Edits to a nanobody against an Alistipes response regulator

The target is a response regulator transcription factor from Alistipes.

Target sequence: MTTNDCIILYVEDDEDIAELNIRWFDEQGYEMVYARTGAEAIGAFGKVAPDIVLLDIMLPDTTGFEVCKRMQEIDEDVPVIFLTSLSDSRNAIKGLQSGAYDYIRKDTDLPEIEMRLKAILARTGYNNVVRITDACYVDSRKMTIVVQDKAYKVGGRHIQLLKLLLQRKNHICERDFLTTKIWGDNLINADIYLNQSICTLRRILSADKRLKLKTFRNTGVILEIDR

Starting nanobody, numbered sequentially rather than by an antibody scheme: EVKLVESGGGLVQPGGSLRLSCAASGFTFSDYSMAWYRQTPGKQRDLVADILGRGTIFYGDSVKGRFTISRDNTKNTVYLQMNSLKPEDTAVYYCTAYNPRGVSRRERRESWGQGTQVTVSS

The two are predicted to dock like this:
């Protein structure tokens, strides 16, 4: 993976610090997605599907640990680097047990941060392309679903929904599970958004006859894959 | 469209002072980071001074203590006060504008003025 193909979700509340770091990573060829708060970060994560997250621990609305927890509920394999000004941050790691995490001091030289980022990506093997059938796959980086050689531009939440259904293919995913995983517990209109997303995915996937996206009234949604 | 017009360059003796101005239009000035760069023939552009969107200021090592960057958001203008000028300060000085709120690398690209010549010689 070249730097030109790497999307970094960068979460930092200090806009001047963020500007300096974004300028540096832009020059190296990364695509930086910037969030100033935990809420912005969670929303962007759902839309963008970054390759890696650079995450400040101290945010104005929450902690980086809570943000990481929420992101892991959407994609448990996402690589995260925590940025810290605290010398005794090791206790926080115990709560987030993962070989994909690293903690770096915020005053660390940017080339060293990049080196650690590359090492994590190489070690984790994080993959943005998920094959569904020999004719159908999801590309999280391009924000597309490809079916029978046609590419459909979609939102990050469409990709999240499809990935959740694929993890439990040929089995029912309950509606509350899907809405909670994608939109959280507090989004009032989550059922409407889920219905709209199912409608969009059903239309896209219909070009592959082996794929059927079925709704069971008041129960759930199933992605059936024949063969 | 971002437009940047530099002025205030000229010929000055060593030890002298000069004030550069950059009039900006086509964007919300207070939201942008502004900087001065300089370039001598055959060399890369060097950062002279940078004033970020929230007011943090940086200077290049060779000008620190001699140059002062400032901005007037009511006049959409950034300034470079140059004191104790040396022959090695001779260059074309460029004003730049950077949108820190751009959502992509393409949207964050710097915009550049045409430059103004500063010549320091006896």
């Amino acid at each position: 993976m070249t730097t030109n193909d790497c999307i970094i979700l960068y979460v930092e509340d200090d806009e001047d610090i963020a500007e300096l770091n974004i300028r540096w990573f832009d020059e190296q060829g990364y695509e930086m997605v910037y969030a100033r708060t935990g809420a912005e970060a969670i929303g962007a994560f759902g839309k963008v599907a970054p390759d890696i997250v650079l995450l400040d621990i101290m945010l104005p609305d929450t902690t980086g640990f809570e943000v990481c927890k929420r992101m892991q509920e959407i994609d448990e394999d996402v690589p995260v680097i925590f940025l810290t000004s605290l010398s005794d941050s090791r206790n926080a790691i115990k709560g987030l047990q993962s070989g994909a995490y690293d903690y770096i001091r915020k005053d660390t030289d940017l080339p060293e941060i990049e080196m650690r980022l590359k090492a994590i990506l190489a070690r984790t093997g994080y993959n943005n392309v998920v094959r569904i059938t020999d004719a159908c796959y999801v590309d999280s980086r391009k924000m597309t679903i490809v079916v029978q050689d046609k590419a459909y531009k979609v939102g990050g939440r469409h990709i999240q929904l499809l990935k959740l259904l694929l993890q439990r293919k040929n089995h029912i995913c309950e509606r509350d599970f899907l809405t909670t995983k994608i939109w959280g517990d507090n989004l009032i209109n989550a059922d409407i958004y889920l219905n709209q997303s199912i409608c969009t995915l059903r239309r896209i996937l219909s070009a592959d006859k082996r794929l059927k996206l079925k709704t069971f009234r008041n129960t759930g949604v199933i992605l059936e894959i024949d063969r | 469209e971002v437009k940047l017009v530099e002025s205030g360059g000229g010929l000055v003796q060593p030890g002298g002072s000069l004030r550069l101005s950059c009039a900006a239009s086509g964007f919300t000035f207070s939201d942008y980071s502004m900087a001065w760069y300089r370039q001598t023939p055959g060399k890369q552009r060097d950062l002279v001074a940078d004033i970020l969107g929230r007011g943090t200021i940086f200077y290049g090592d060779s000008v620190k203590g001699r140059f002062t960057i400032s901005r007037d958001n009511t006049k959409n203008t950034v300034y470079l006060q140059m004191n104790s000028l040396k022959p090695e300060d001779t260059a074309v000085y460029y004003c730049t504008a950077y949108n820190p709120r751009g959502v992509s690398r393409r949207e964050r690209r710097e915009s550049w003025g045409q430059g103004t010549q500063v010549t320091v010689s006896s």

Every structure and binding effect described here is computed, and none has been measured.

1. G53L puts leucine in place of Gly53, a residue in the binder's CDR2 loop that has no consistent contact with the target. Is this candidate's predicted binding stronger or weaker than that of its parent, the starting design? Prediction: Weaker. The candidate has no reliable modelled placement on the target. The loop may need glycine's small size or its unusual backbone freedom.

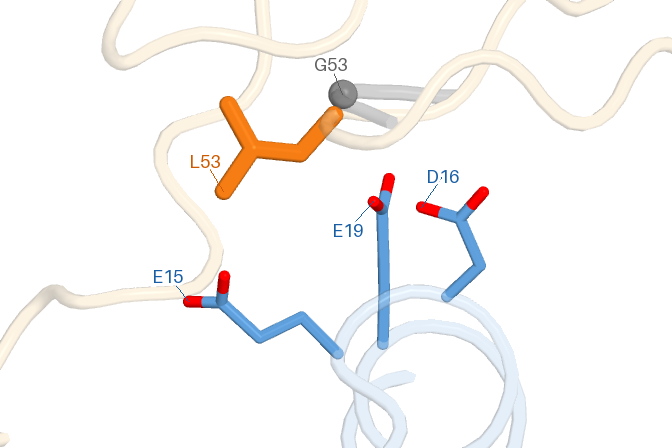
G53L near target Glu15, Asp16 and Glu19, with the old residue in gray, the new side chain in orange and the target's residues in blue. Each close-up shows one of several predicted models, with close polar atoms joined by dashes; some don't hold up in repeat predictions, and the text doesn't count them.

2. S33K changes Ser33 in CDR1, which hydrogen-bonds to target Glu19. How does the edit affect computed affinity? Prediction: Affinity falls sharply. No dependable bound arrangement emerges. Although lysine complements glutamate in charge, it is probably too long for a place where a short hydroxyl side chain already reaches the target's helix.

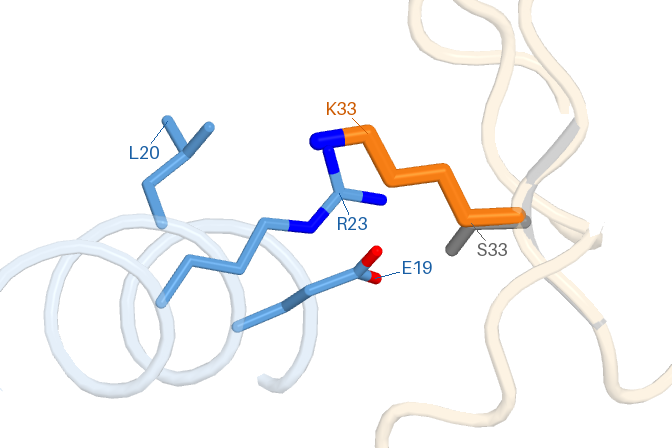
S33K laid onto the parent's pose, beside target Glu19, Leu20 and Arg23.

3. R54E reverses the charge of Arg54 in CDR2, which forms a salt bridge with target Glu15 and rests against target Asp16. True or false: the edit weakens predicted binding. Prediction: True, and by a wide margin. How the candidate would sit is uncertain. The likely cost is the lost salt bridge, compounded by a new negative charge beside two acidic target residues.

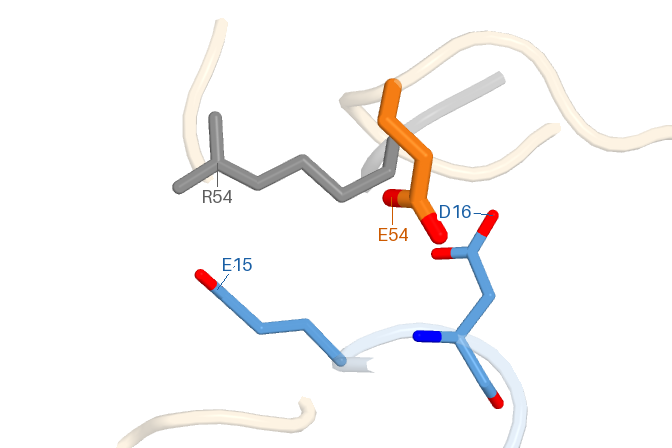
R54E overlaid on the parent's pose, with target Glu15 and Asp16.

4. G55D and R108K come together. Gly55 in CDR2 has no lasting target contact, while Arg108 in CDR3 lies against target Ile22, pairs with target Asp26 and hydrogen-bonds to the backbone of target Met32. Does modelled binding improve on the parent's? Prediction: No, it declines steeply. The complex is too uncertain to read contacts from. Aspartate might be repelled by the acidic surface, and lysine might miss arginine's hydrogen bonds, but this candidate cannot separate the two effects.

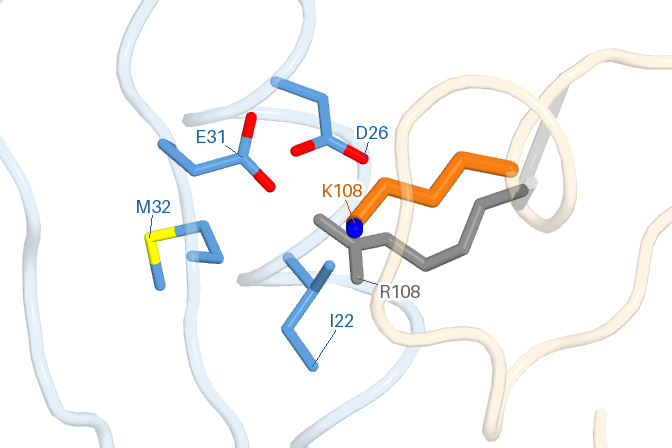
R108K laid onto the parent's pose, among target Ile22, Asp26, Glu31 and Met32.

5. Y98T and V103M both alter CDR3. The binder's Tyr98 rests on target Glu19 and Arg23, and its Val103 only grazes target Glu31 and Met32. Which word fits the expected binding, stronger or weaker? Prediction: Stronger, and both edits pass into the new parent. Thr98 makes no regular contact, but Met103 nestles against target Val33 and Ala44, and its backbone hydrogen-bonds to that of target Tyr34. The binder's Arg101 also gains a salt bridge to target Glu15 and packing against target Glu15 and Arg36. In exchange, binder Leu52 leaves target Glu19, and binder Arg105 loses its packing on target Asp26 and its bond to the backbone of target Gly29. Methionine's long nonpolar side chain plausibly helps seat the loop along the target's strand, though neither edit can be credited alone.

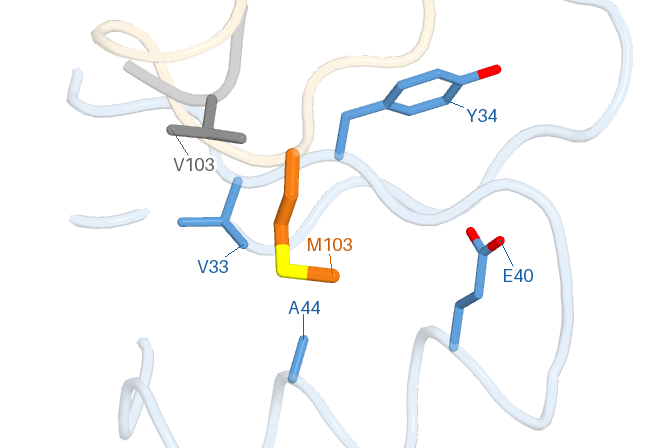
V103M with target Val33, Tyr34, Glu40 and Ala44.

6. R108T shortens the CDR3 arginine that touches target Ile22, Asp26 and Met32. What happens to predicted affinity? Prediction: It drops greatly. The candidate finds no convincing position on the target. Threonine presumably lacks both the reach and the branched, charged guanidinium tip that let arginine join an acidic side chain and a backbone carbonyl at once.

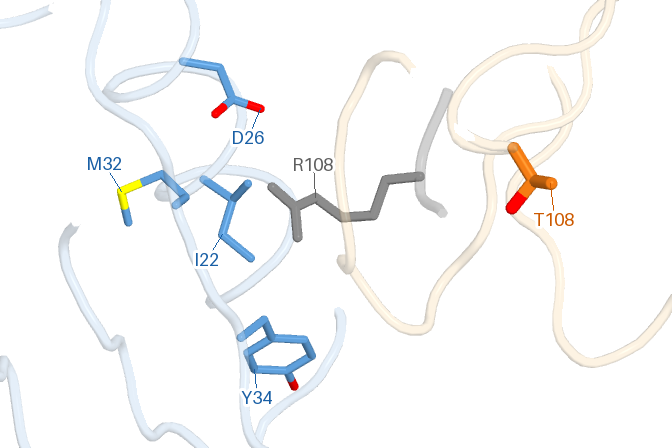
R108T overlaid on the parent's pose, with target Ile22, Asp26, Met32 and Tyr34.

7. S104T adds a methyl group to Ser104 in CDR3, which just brushes target Met32. True or false: this makes for a weaker binder in the computed comparison. Prediction: False, it becomes a stronger one, and the edit is kept. Thr104 touches the same methionine just as lightly, so the contacts do not explain the gain. A branched side chain might steady the loop.

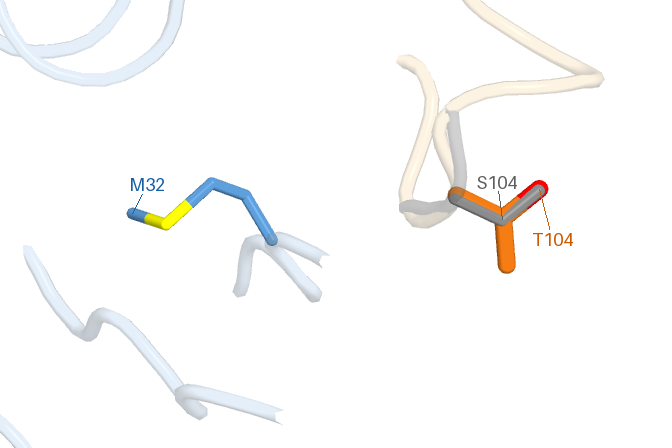
S104T beside target Met32.

8. T56N and R101D change two loops. Thr56 in CDR2 sits against target Asp16 and hydrogen-bonds to it through both side chain and backbone. Arg101 in CDR3 forms a salt bridge with target Glu15 and lies against the like-charged target Arg36. Is binding expected to be better than the parent's? Prediction: No, it is far worse. No trustworthy pose results. Aspartate might suit target Arg36, but it gives up the bridge to Glu15 and could repel that residue. Asparagine may also disturb the hold on target Asp16, so the blame cannot be divided.

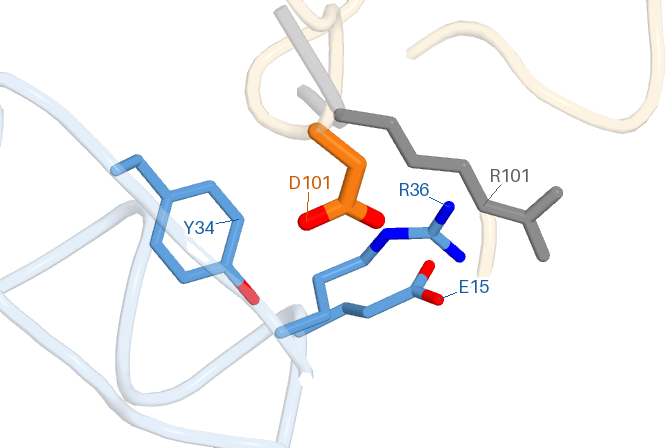
R101D laid onto the parent's pose, near target Glu15, Tyr34 and Arg36.

9. R54F and R105L swap two binder arginines for hydrophobic residues. Arg54 pairs with target Glu15 and bonds through its backbone to target Asp16. In this parent, Arg105 in CDR3 forms salt bridges with target Asp26 and Glu31 and bonds to the backbone of target Tyr30. Is modelled binding stronger or weaker? Prediction: Much weaker. The binding arrangement is unresolved. Removing positive partners from two acidic patches is the likely cause, with each edit's share unknown.

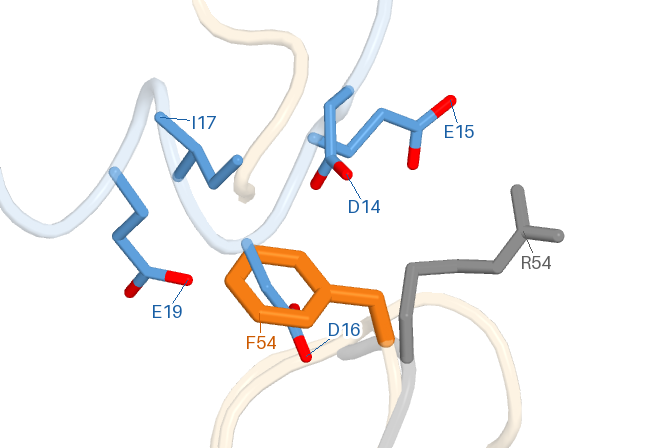
R54F overlaid on the parent's pose, with target Asp14, Glu15, Asp16, Ile17 and Glu19.

10. R101Y places an aromatic ring where the binder's Arg101 lies against target Glu15 and Arg36. What is the effect on computed affinity? Prediction: A large decrease. The new contacts cannot be assigned with confidence. Tyrosine would remove the like-charge pairing with target Arg36, but the salt bridge to target Glu15 appears to matter more. That reading also fits the candidate containing R101D.

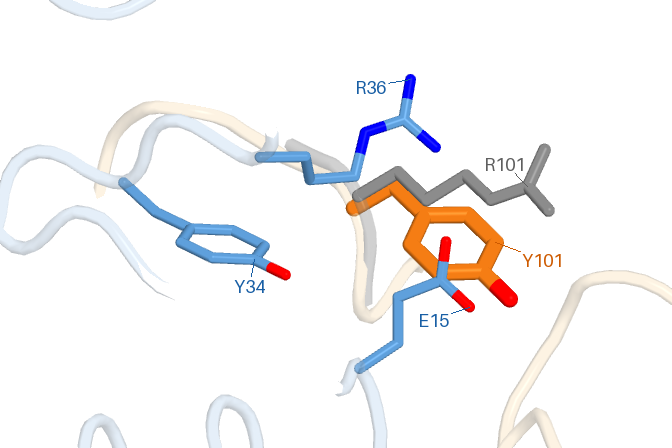
R101Y with target Glu15, Tyr34 and Arg36.

11. T56K brings a positive charge to CDR2 in place of Thr56, whose hydroxyl and backbone both bond to target Asp16. True or false: predicted binding weakens. Prediction: True, it becomes weaker. Lys56 keeps the backbone hydrogen bond but loses the side-chain bond and the packing, and it forms no salt bridge. A short, well-placed hydroxyl seems to serve this aspartate better than a charge on a long, flexible chain.

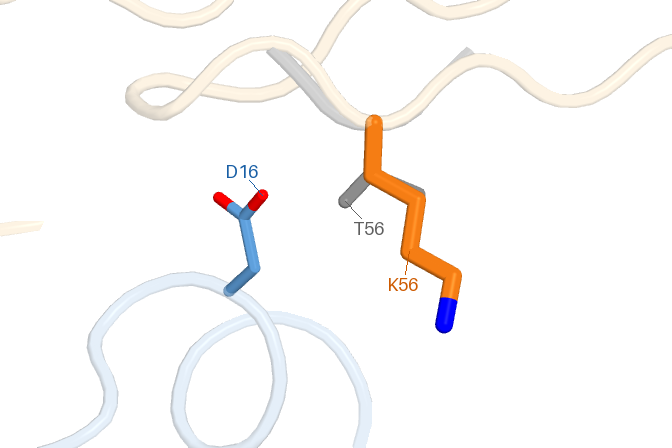
T56K beside target Asp16.

12. R108K, now on its own, keeps the positive charge of the CDR3 residue that meets target Ile22, Asp26 and the Met32 backbone. Compared with the parent, has modelled binding improved? Prediction: No, it has declined severely. The candidate cannot be placed reliably. Since lysine and threonine both fare badly, the position probably needs arginine's length and its several hydrogen-bond donors, and charge alone is not enough. This edit could also account for the result in candidate 4, leaving the effect of G55D unknown.

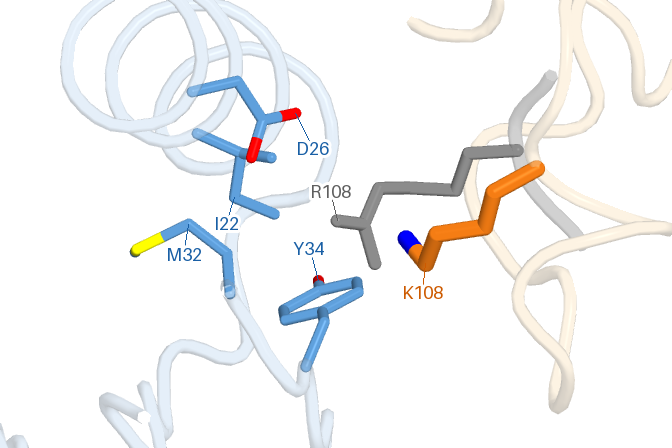
R108K laid onto the parent's pose, with target Ile22, Asp26, Met32 and Tyr34.

13. L52Q introduces a polar amide at Leu52 in CDR2, which leans on target Asp16 and Leu20. Should stronger or weaker binding be expected? Prediction: Far weaker. Gln52 contacts target Asp16 and Glu19 and hydrogen-bonds to the latter, but no longer packs against target Leu20. Binder Arg54 and Thr56 lose their backbone bonds to target Asp16, Thr56 also loses its packing there, and binder Asp50 comes close to the like-charged target Glu19. The new hydrogen bond apparently cannot repay the lost nonpolar contact and the loosened loop.

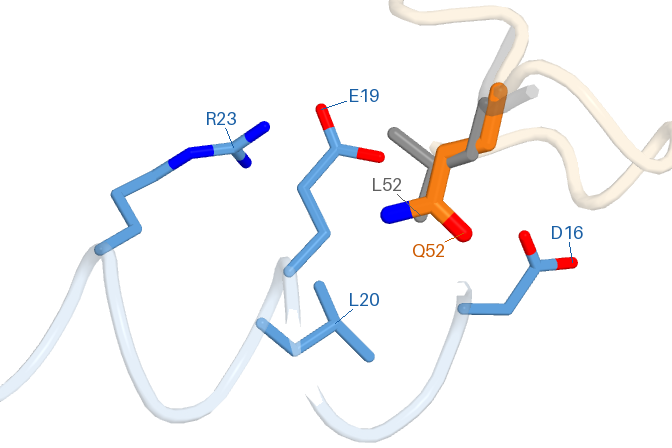
L52Q among target Asp16, Glu19, Leu20 and Arg23.

14. R54P puts proline into CDR2 where Arg54 offers its charge to target Glu15 and a backbone hydrogen bond to target Asp16. How does predicted affinity respond? Prediction: It decreases greatly. Pro54 still touches target Asp16 but makes neither bond. Binder Thr56 loses its hydrogen bonds to that aspartate, and binder Leu52 shifts from it to target Glu19. Proline has no charge and no backbone NH, and its rigid ring probably distorts the neighbouring residues too.

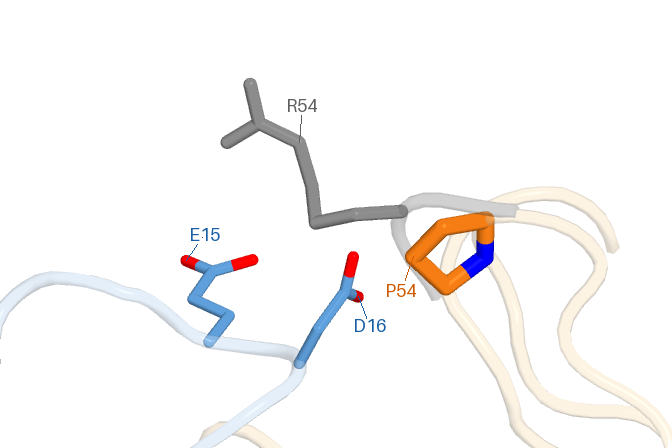
R54P with target Glu15 and Asp16.

15. F58N replaces Phe58 in CDR2, whose ring lies against target Leu20, with a smaller polar residue. True or false: the candidate is expected to bind more weakly. Prediction: False, it binds more strongly and becomes the parent. Asn58 has only a glancing contact with target Leu20, so its own contacts leave the gain unexplained. The aromatic packing appears to be dispensable.

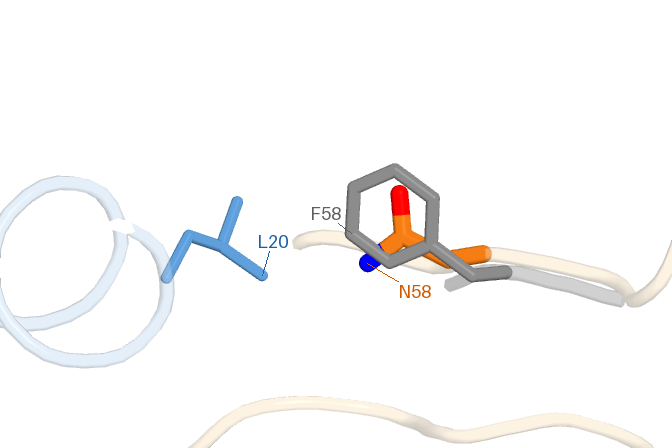
F58N beside target Leu20.

16. R54Y substitutes tyrosine for the binder's Arg54, which rests on target Glu15 and Asp16, with a salt bridge to the first and a backbone hydrogen bond to the second. Does computed binding surpass the parent's? Prediction: No, it falls far below. Tyr54 keeps the backbone bond and the packing against target Glu15, but loses the salt bridge and the packing against target Asp16. Every replacement tried here removes the positive charge, which suggests that the pairing with Glu15 is central to this position.

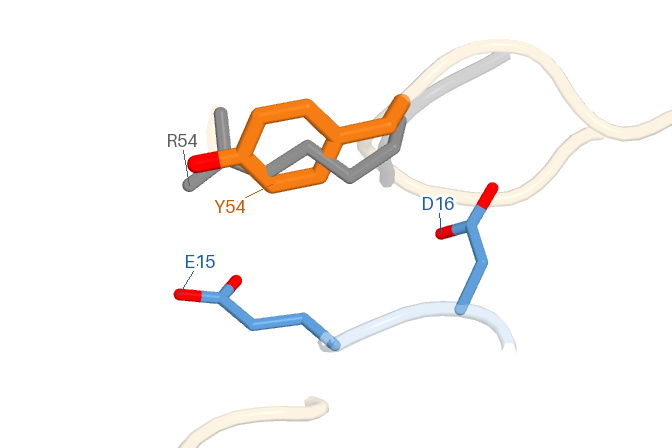
R54Y with target Glu15 and Asp16, the parent laid onto the candidate's pose.

The best design overall is candidate 15, which carries Y98T, V103M, S104T and F58N. Its predicted binding is far better than the starting design's, and its interface is modelled with confidence.

Final sequence: EVKLVESGGGLVQPGGSLRLSCAASGFTFSDYSMAWYRQTPGKQRDLVADILGRGTINYGDSVKGRFTISRDNTKNTVYLQMNSLKPEDTAVYYCTATNPRGMTRRERRESWGQGTQVTVSS

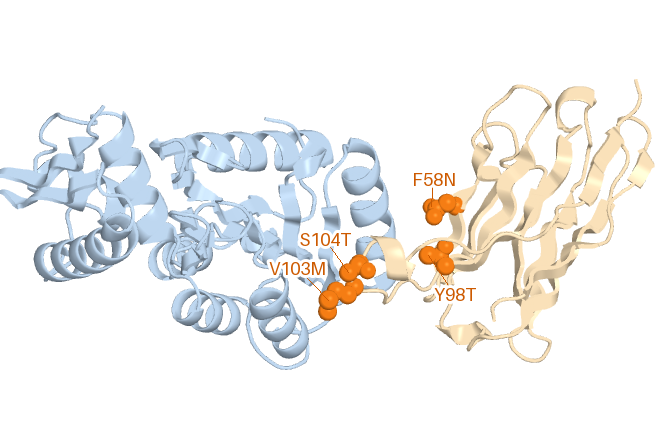
The whole final complex, with the target in pale blue, the binder in pale orange and the side chains that differ from the start as orange spheres.

What does this target want from a binder? The predictions favor arginines facing its largely acidic surface. Binder Arg54 and Arg101 pair with target Glu15, while binder Arg105 and Arg108 pair with target Asp26 and bond to the target's backbone at Tyr30 and Met32, respectively. Single edits support the need for arginine at 54, 101 and 108, whereas 105 is changed only alongside another edit.

Against the target's helix, the predictions favor a compact CDR2 whose backbone, from Gly53 through Thr56, hydrogen-bonds to target Asp16. Short hydroxyl side chains suit binder positions 33 and 56, and nonpolar Leu52 suits target Leu20. Binder Asp50 pairs with target Arg23, though no candidate tests it. Along the target's strand, the favored combination is Met103, reaching target Val33 and Ala44, together with Thr98. Binder Thr104 and Asn58 are also preferred, despite having little direct contact.

The predictions argue against replacing the key arginines, even with lysine at 108, and against adding lysine at 33 or 56 merely because an acidic residue is near. They also disfavor leucine's bulk at 53, proline at 54 and a polar amide at 52.